The target is peptidylprolyl isomerase from a Xanthomonadales bacterium.

Target sequence: MAIFINKVEISDEEIGREMQYHPAETREGAWHSAAQSLVIRQLLLQQAANNGLSADDALNSSSQQEEAVIDQLLEQDVKVPQADTATCRRFYDTHQESFIDKESGQRRAFDEVHEQIRGYIHTKAMRVAVAEYIKALSFEAEIKGFDL

Starting minibinder sequence: MSLRPPLRFYGFPGVKEVRRAIYELEDRGAREALRRVAGKLRRLFSMYIEFAEGEEDSPEDIRRYFAIVRLIEEIREELRREVRRARR

Predicted starting complex, target first:
Amino acid sequence: MAIFINKVEISDEEIGREMQYHPAETREGAWHSAAQSLVIRQLLLQQAANNGLSADDALNSSSQQEEAVIDQLLEQDVKVPQADTATCRRFYDTHQESFIDKESGQRRAFDEVHEQIRGYIHTKAMRVAVAEYIKALSFEAEIKGFDL
Amino acid sequence: MSLRPPLRFYGFPGVKEVRRAIYELEDRGAREALRRVAGKLRRLFSMYIEFAEGEEDSPEDIRRYFAIVRLIEEIREELRREVRRARR
């Protein structure tokens, strides 16, 4: 019943405490969401330790310190190029209906929305890259008791 | 009760600071501070679910992205105030 990530246990008690952060229609759904979150967190913390990013020798790493370590890991290992202007313009040209002001009916100019387009493209690329990074970690890890 | 943005939010501008602030408030036991921001965090999760389930690159999906970015900025400003209060 217990979950293990490279022989490190994630206990039912930990999952139970985590469930309060995972509203779902069923208890089973909340459990699954909580367990998944803790599995992913453990994968990232172990990878950070493998990269020498875990500075805390004590058993009691605070949640604040763990979050900083995860941020540092992802900044180092996840590469997401910024969309250049040509890429942003192609997006604008192929999605022009998305840039029509609903009140005026006028299409917003590229220069007006350029930075918003860049942010959108970058955010989507970042989300994919982080998901792929976690998936790669899960393939290399020994995970028992849970299918990620 | 508090709600934390999951790692799937990581690619949004400002979400890193939101996560750090929530963890700091939790570490400090600042339950009233977390309660004060909980409504906006719940709204953020709802908007993200709609965004994640929406048609990629549709006009609606793009508009949801911008609304999420604006809400993250609002939450960030509130959390900055709450963290300063909790540190006193």

All structures and binding effects described here are computed predictions, and none has been measured in an experiment.

What happens when the starting binder takes the mutations R4F and F51Q?

Result: Predicted binding stays about the same, and the parent sequence is kept. The binder's loop residue Arg4 forms a salt bridge with target Glu18 and lies against Tyr21, whereas phenylalanine only grazes target Glu67. In the binder's helix 2, Gln51 loosens the contact with target Tyr120. New contacts, including a hydrogen bond from binder Tyr23 to target Glu67, may compensate.

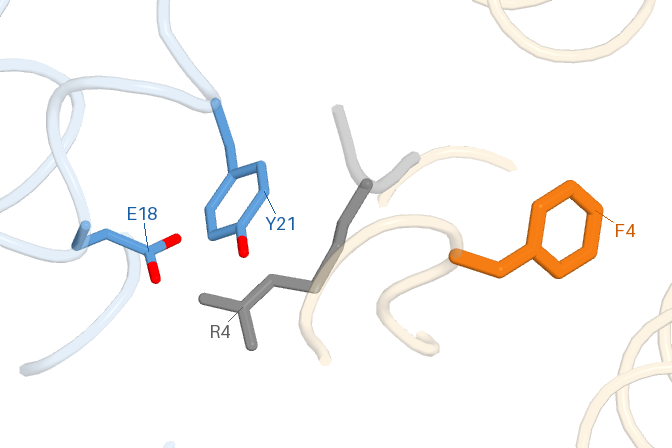
R4F, with the old side chain in gray, the new one in orange, and target Glu18 and Tyr21 in blue. Only one of the repeated predictions is pictured each time, with dashes for its possible hydrogen bonds; the text goes by what most predictions agree on, which may be fewer bonds.

How does the binder fare with E24Q, D57W and I62E?

Result: This step is predicted to diminish binding and is dropped. Binder position 24 loses a marginal contact, while loop residue Trp57 reaches target Ile121 but gives up aspartate's side-chain hydrogen bond to Tyr120. In helix 3, binder Glu62 gains hydrogen bonds to target His95 and Ser98, yet puts a charge against the rings of Phe91 and Tyr120. Burying that charge may be costly, though the mutations' effects cannot be separated.

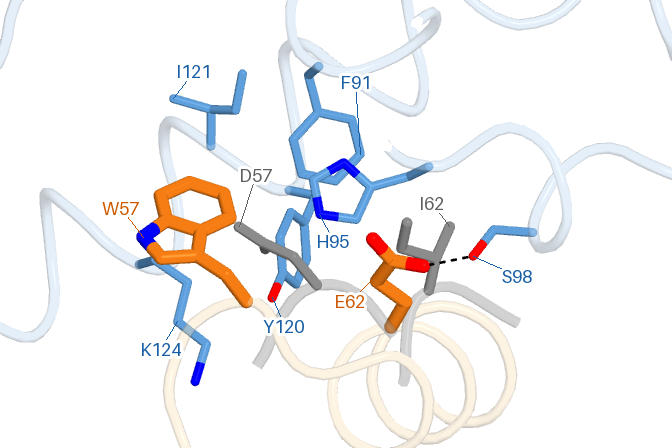
I62E and D57W beside target Phe91, His95, Ser98, Tyr120 and Ile121.

What would you expect from L7F and Y65M?

Result: The pair is predicted to diminish binding, so the parent sequence stays. In the binder's opening loop, Phe7 settles against target Ile40, which leucine only brushes. In helix 3, binder Tyr65 lies across target Gly119, Tyr120 and Thr123 and hydrogen bonds to the Gly119 backbone. Methionine, with neither ring nor hydroxyl, keeps only Tyr120, a plausible source of the loss.

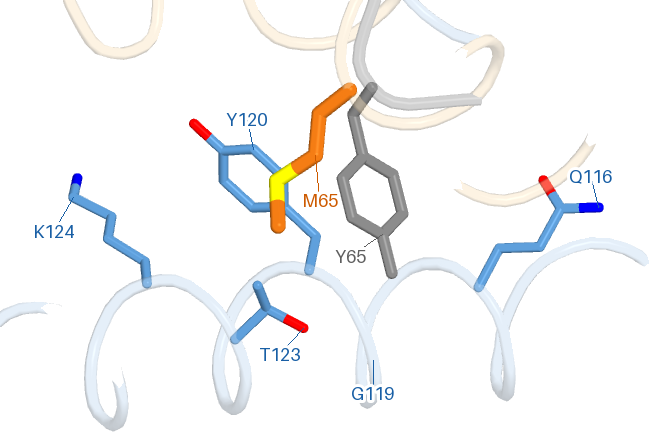
Y65M near target Gly119, Tyr120 and Thr123.

Suppose the mutations are Y23W and E56P: what follows?

Result: Together they are predicted to boost binding, and this design becomes the parent sequence. In helix 1, binder Trp23 keeps tyrosine's contacts with target Gln64 and Glu67 and trades Ser63 for Ala68. The binder's loop residue Pro56 has less contact with target Lys124 than glutamate does, while binder Asp61 now nestles against target Tyr120. The broader ring may suit the target helix, or proline may stiffen the binder loop.

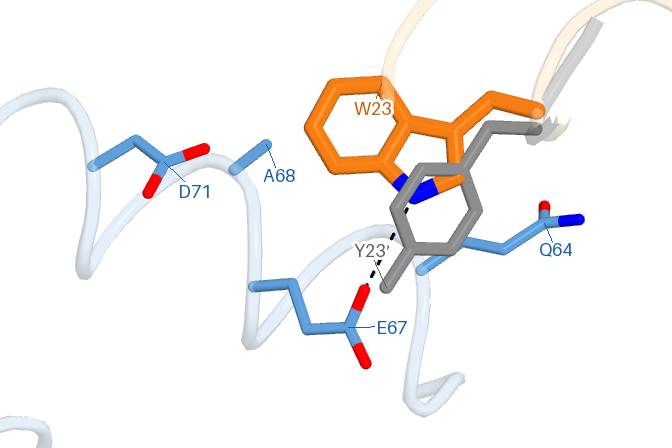
Y23W by target Gln64, Glu67 and Ala68, with the old binder superimposed on the new pose.

What do V15W, D27N and F66I do to this new parent sequence?

Result: They are predicted to boost binding, and all three carry forward. In helix 1, binder Asp27 scarcely reaches target Gln64, but asparagine hydrogen bonds to it and rests against Asn60. Binder position 15 has no lasting target contact before or after. In helix 3, binder Ile66 keeps target Gln116 and releases Phe99, which binder Ile62 picks up. Binder Phe12 also gains target Arg127. No single mutation can take the credit.

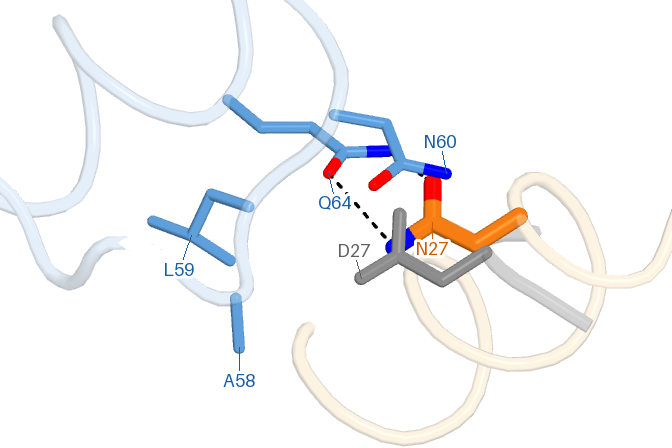
D27N with target Ala58, Leu59, Asn60 and Gln64.

Does it matter if two side chains shrink through P5A and I62V?

Result: Little change in binding is predicted, and neither mutation is adopted. The binder's loop loses the contact of Pro5 with target Ser37. Binder Val62 still meets target Phe91, Phe99 and Tyr120 and adds Ser98, suggesting that a smaller branched hydrocarbon serves this aromatic patch about equally well.

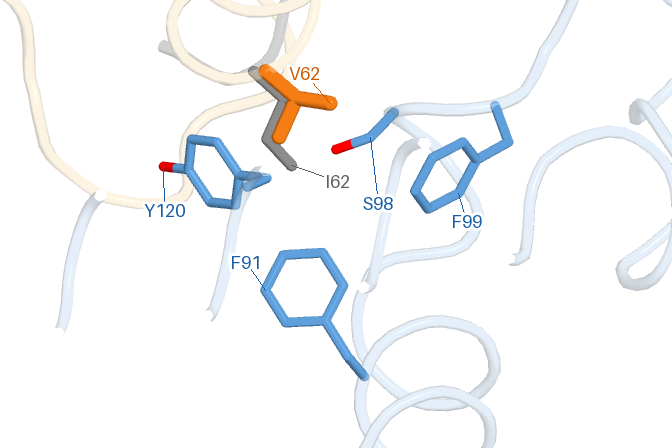
I62V among target Phe91, Ser98, Phe99 and Tyr120.

Where does pairing Y10E with Y65M lead?

Result: This step is predicted to diminish binding greatly and is discarded. The binder's loop residue Tyr10 covers target Leu74, Met126 and Val130, whereas glutamate keeps only Met126 and sits near the negatively charged Asp71. Binder Met65 again retains only target Tyr120, and several contacts with target Arg127 disappear. Charge repulsion probably compounds these losses.

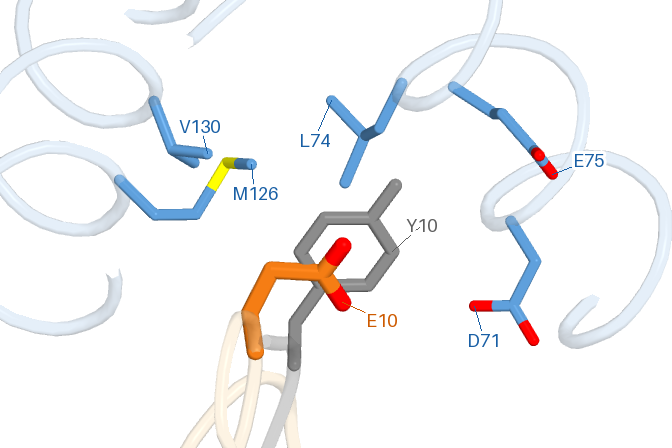
Y10E facing target Asp71, Leu74, Glu75, Met126 and Val130.

What about D61L and Y65S, both in helix 3?

Result: Predicted binding is diminished, and the parent sequence stands. Binder Leu61 cannot make aspartate's hydrogen bond to target Tyr120 or its salt bridge to Lys124, although binder Asp57 takes over the bridge. Binder Ser65 touches target Tyr120 but loses Gly119 and Thr123. Its hydroxyl presumably sits on too short a side chain to replace tyrosine's.

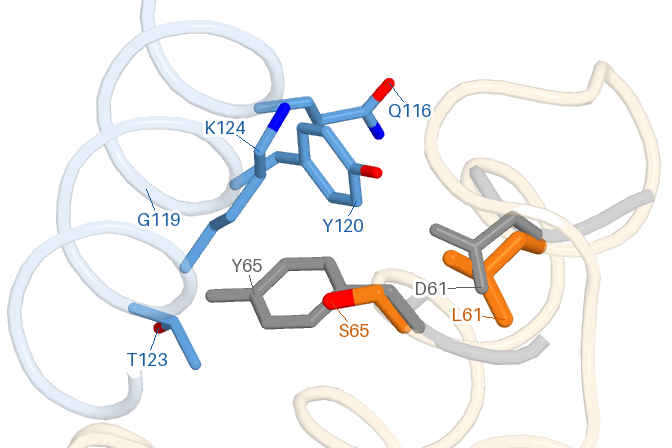
Y65S and D61L alongside target Gly119, Tyr120, Thr123 and Lys124.

How do R8L, R20N and I62V play out?

Result: Binding is predicted to hold roughly level, and none is retained. In the binder's loop, Arg8 hydrogen bonds to target His22 and makes a backbone hydrogen bond with Arg127. Leucine exchanges these for nonpolar contacts with target Val130 and Ile134, possibly an even trade. Binder position 20 has no stable partner either way, and Val62 stays on the target's aromatic patch.

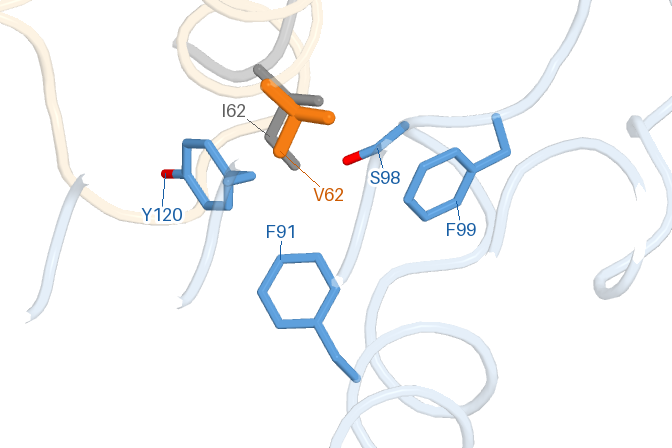
I62V against target Phe91, Ser98, Phe99 and Tyr120.

What if the opening loop takes R4Q, P5A and Y10R?

Result: The predicted effect on binding is negligible, leaving the parent sequence in place. Binder Gln4 gains a hydrogen bond to target Ser37 as Ala5 lets go of that residue. Binder Arg10 keeps target Leu74 and Met126 and forms salt bridges with Asp71 and Glu75. The charges are complementary, but lost contacts with target Val130 and Arg127 may cancel the benefit.

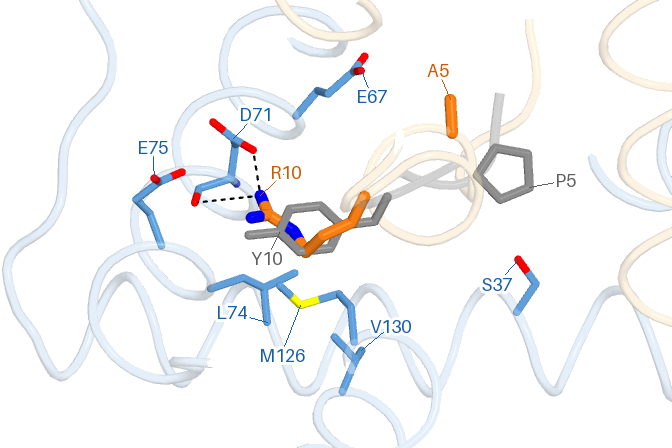
Y10R and P5A with target Ser37, Asp71, Leu74, Glu75 and Met126.

What comes of L3I together with the reversal W23Y?

Result: Predicted binding hardly moves, and the parent sequence is unchanged. Binder Ile3 makes only a faint contact where leucine has none. Binder Tyr23 gives up tryptophan's contacts with target Leu59 and Ala68 but hydrogen bonds to Glu67. Either ring appears acceptable, which cautions against crediting the earlier gain to tryptophan alone.

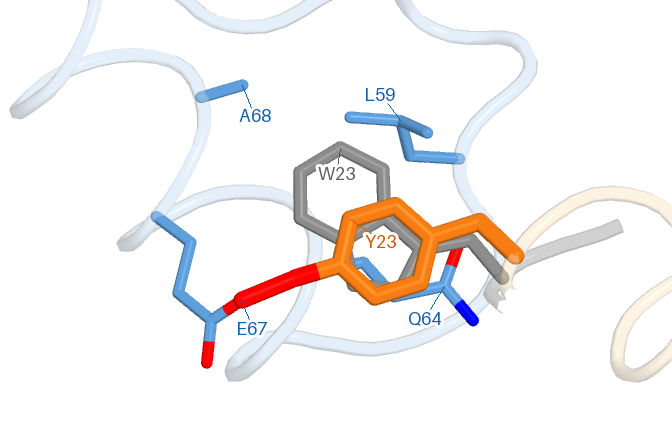
W23Y next to target Leu59, Gln64, Glu67 and Ala68.

How does the design respond to P5L and R8A?

Result: The pair is predicted to leave binding much as it is, and is set aside. Binder Leu5 leaves target Ser37 and just skims His22, while binder Ala8 loses the hydrogen bonds to target His22 and Arg127. Nothing obvious replaces these contacts, so they may contribute little.

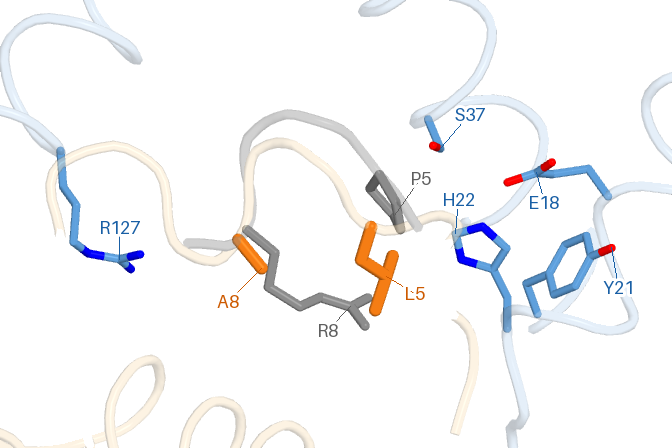
R8A and P5L near target His22, Ser37 and Arg127.

And if Y10R comes with F51Y?

Result: No appreciable shift in binding is predicted, so neither is kept. Binder Arg10 again bridges to target Asp71 and Glu75 while losing Val130, and its loop neighbours lose contacts with target Thr123 and Arg127. Binder Tyr51 leans on target Lys124 just as phenylalanine does. New salt bridges need not yield a net gain.

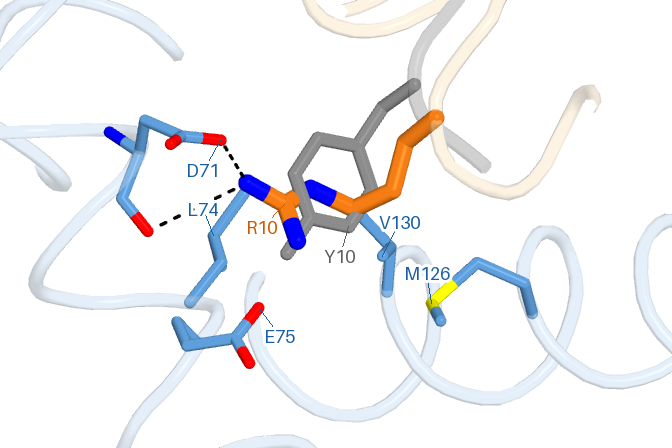
Y10R beside target Asp71, Leu74, Glu75, Met126 and Val130.

What is your guess for W23Y, N27E and I62V?

Result: Modelled binding is comparable to that of the parent sequence, which remains. Binder Tyr23 again trades nonpolar contact for a hydrogen bond to target Glu67, and binder Val62 holds its aromatic partners. Binder Glu27 loses both target Asn60 and Gln64, so asparagine's contacts seem dispensable in this combination.

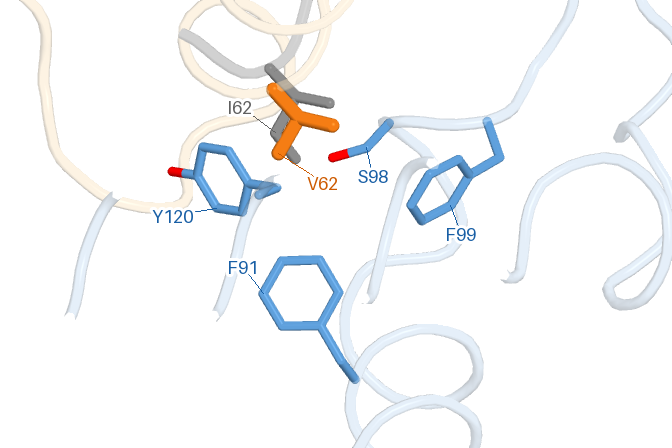
I62V with target Phe91, Ser98, Phe99 and Tyr120 around it.

What effect do R8K and D61N have?

Result: They are predicted neither to boost nor to diminish binding noticeably, and the parent sequence is retained. Binder Lys8 keeps the positive charge but loses the hydrogen bonds to target His22 and Arg127. Binder Asn61 lets go of target Tyr120 and Lys124, perhaps offset by binder Phe51 meeting the first and binder Asp57 bridging to the second. This tolerance points to Y65S as the likelier cause of the earlier loss with D61L.

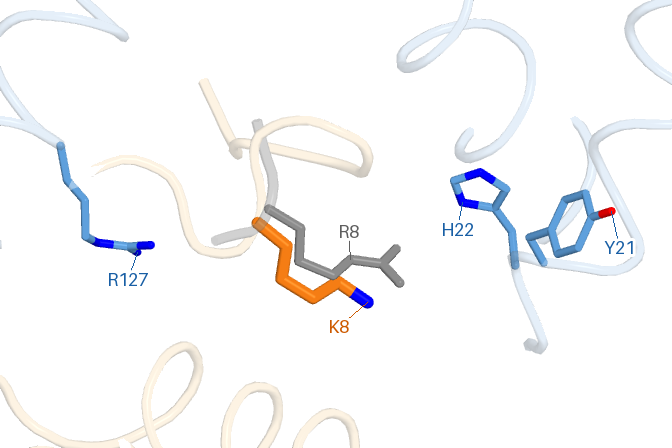
R8K in the vicinity of target Tyr21, His22 and Arg127.

Do L3K and I66A make a difference?

Result: Binding is predicted to be essentially unaffected, and the step is not carried forward. Neither leucine nor lysine at binder position 3 engages the target consistently. Binder Ala66 still reaches target Gln116, suggesting that this contact needs little bulk.

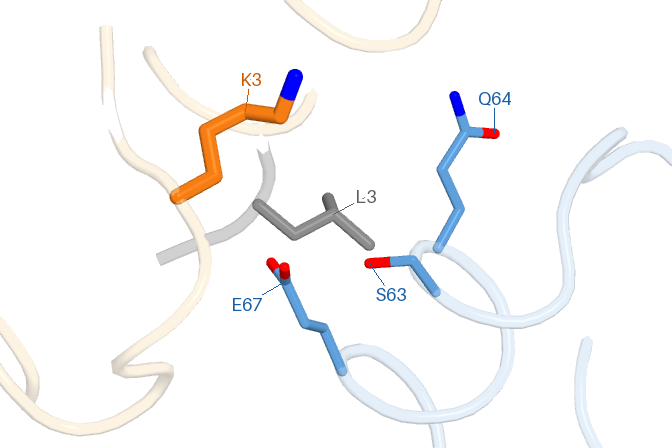
L3K shown with target Ser63, Gln64 and Glu67.

How does P5F fare in combination with I62V?

Result: Predicted binding is about level, so both mutations are left behind. Binder Phe5 gives up proline's contact with target Ser37 and finds no lasting partner for its ring. Binder Val62 once more sits among target Phe91, Ser98, Phe99 and Tyr120, apparently standing in well for isoleucine.

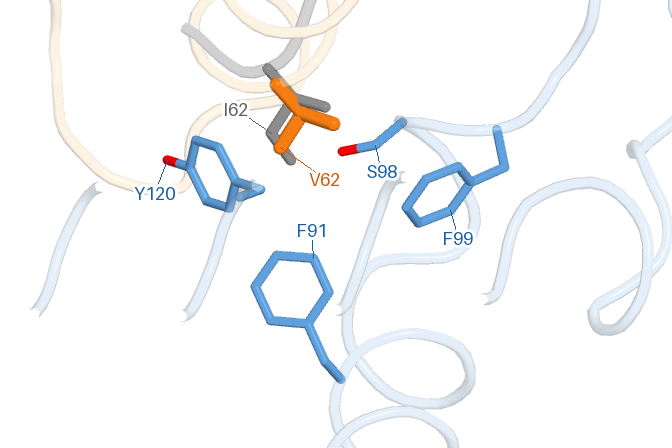
I62V surrounded by target Phe91, Ser98, Phe99 and Tyr120.

The best design overall carries Y23W and E56P together with V15W, D27N and F66I, and it is predicted to bind far better than the starting minibinder.

Final sequence: MSLRPPLRFYGFPGWKEVRRAIWELENRGAREALRRVAGKLRRLFSMYIEFAEGEPDSPEDIRRYIAIVRLIEEIREELRREVRRARR

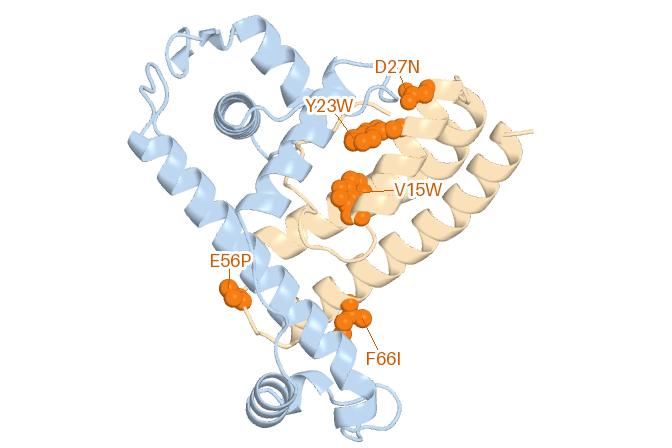
The whole final complex, with the target in pale blue, the binder in pale orange, and the side chains that differ from the start as orange spheres.

What, then, does this target want from a binder? In the binder's helix 3, the predictions favor tyrosine at position 65, with its ring across target Gly119, Tyr120 and Thr123 and its hydroxyl within hydrogen-bonding reach. Every step that replaces it diminishes predicted binding, although each also carries another mutation. At binder position 62 they favor a branched nonpolar side chain, isoleucine or valine, against target Phe91, Phe99 and Tyr120, with binder Asp57 hydrogen bonding to that same tyrosine.

At binder position 10, the predictions favor a side chain that covers target Leu74 and Met126 and is compatible with the acidic Asp71 and Glu75, as both tyrosine and arginine are. Binder position 23 is served by tryptophan or tyrosine against target Gln64 and Glu67. Binder Trp15, Asn27, Pro56 and Ile66 belong to favorable combinations, but their individual worth is unresolved, and positions 3, 5, 8 and 66 tolerate varied side chains.

The choices to avoid, as far as these combined mutations can show, are losing the binder's Tyr65, placing a negative charge at position 10 beside target Asp71, and pushing glutamate at position 62 into the target's aromatic patch while replacing binder Asp57 with tryptophan.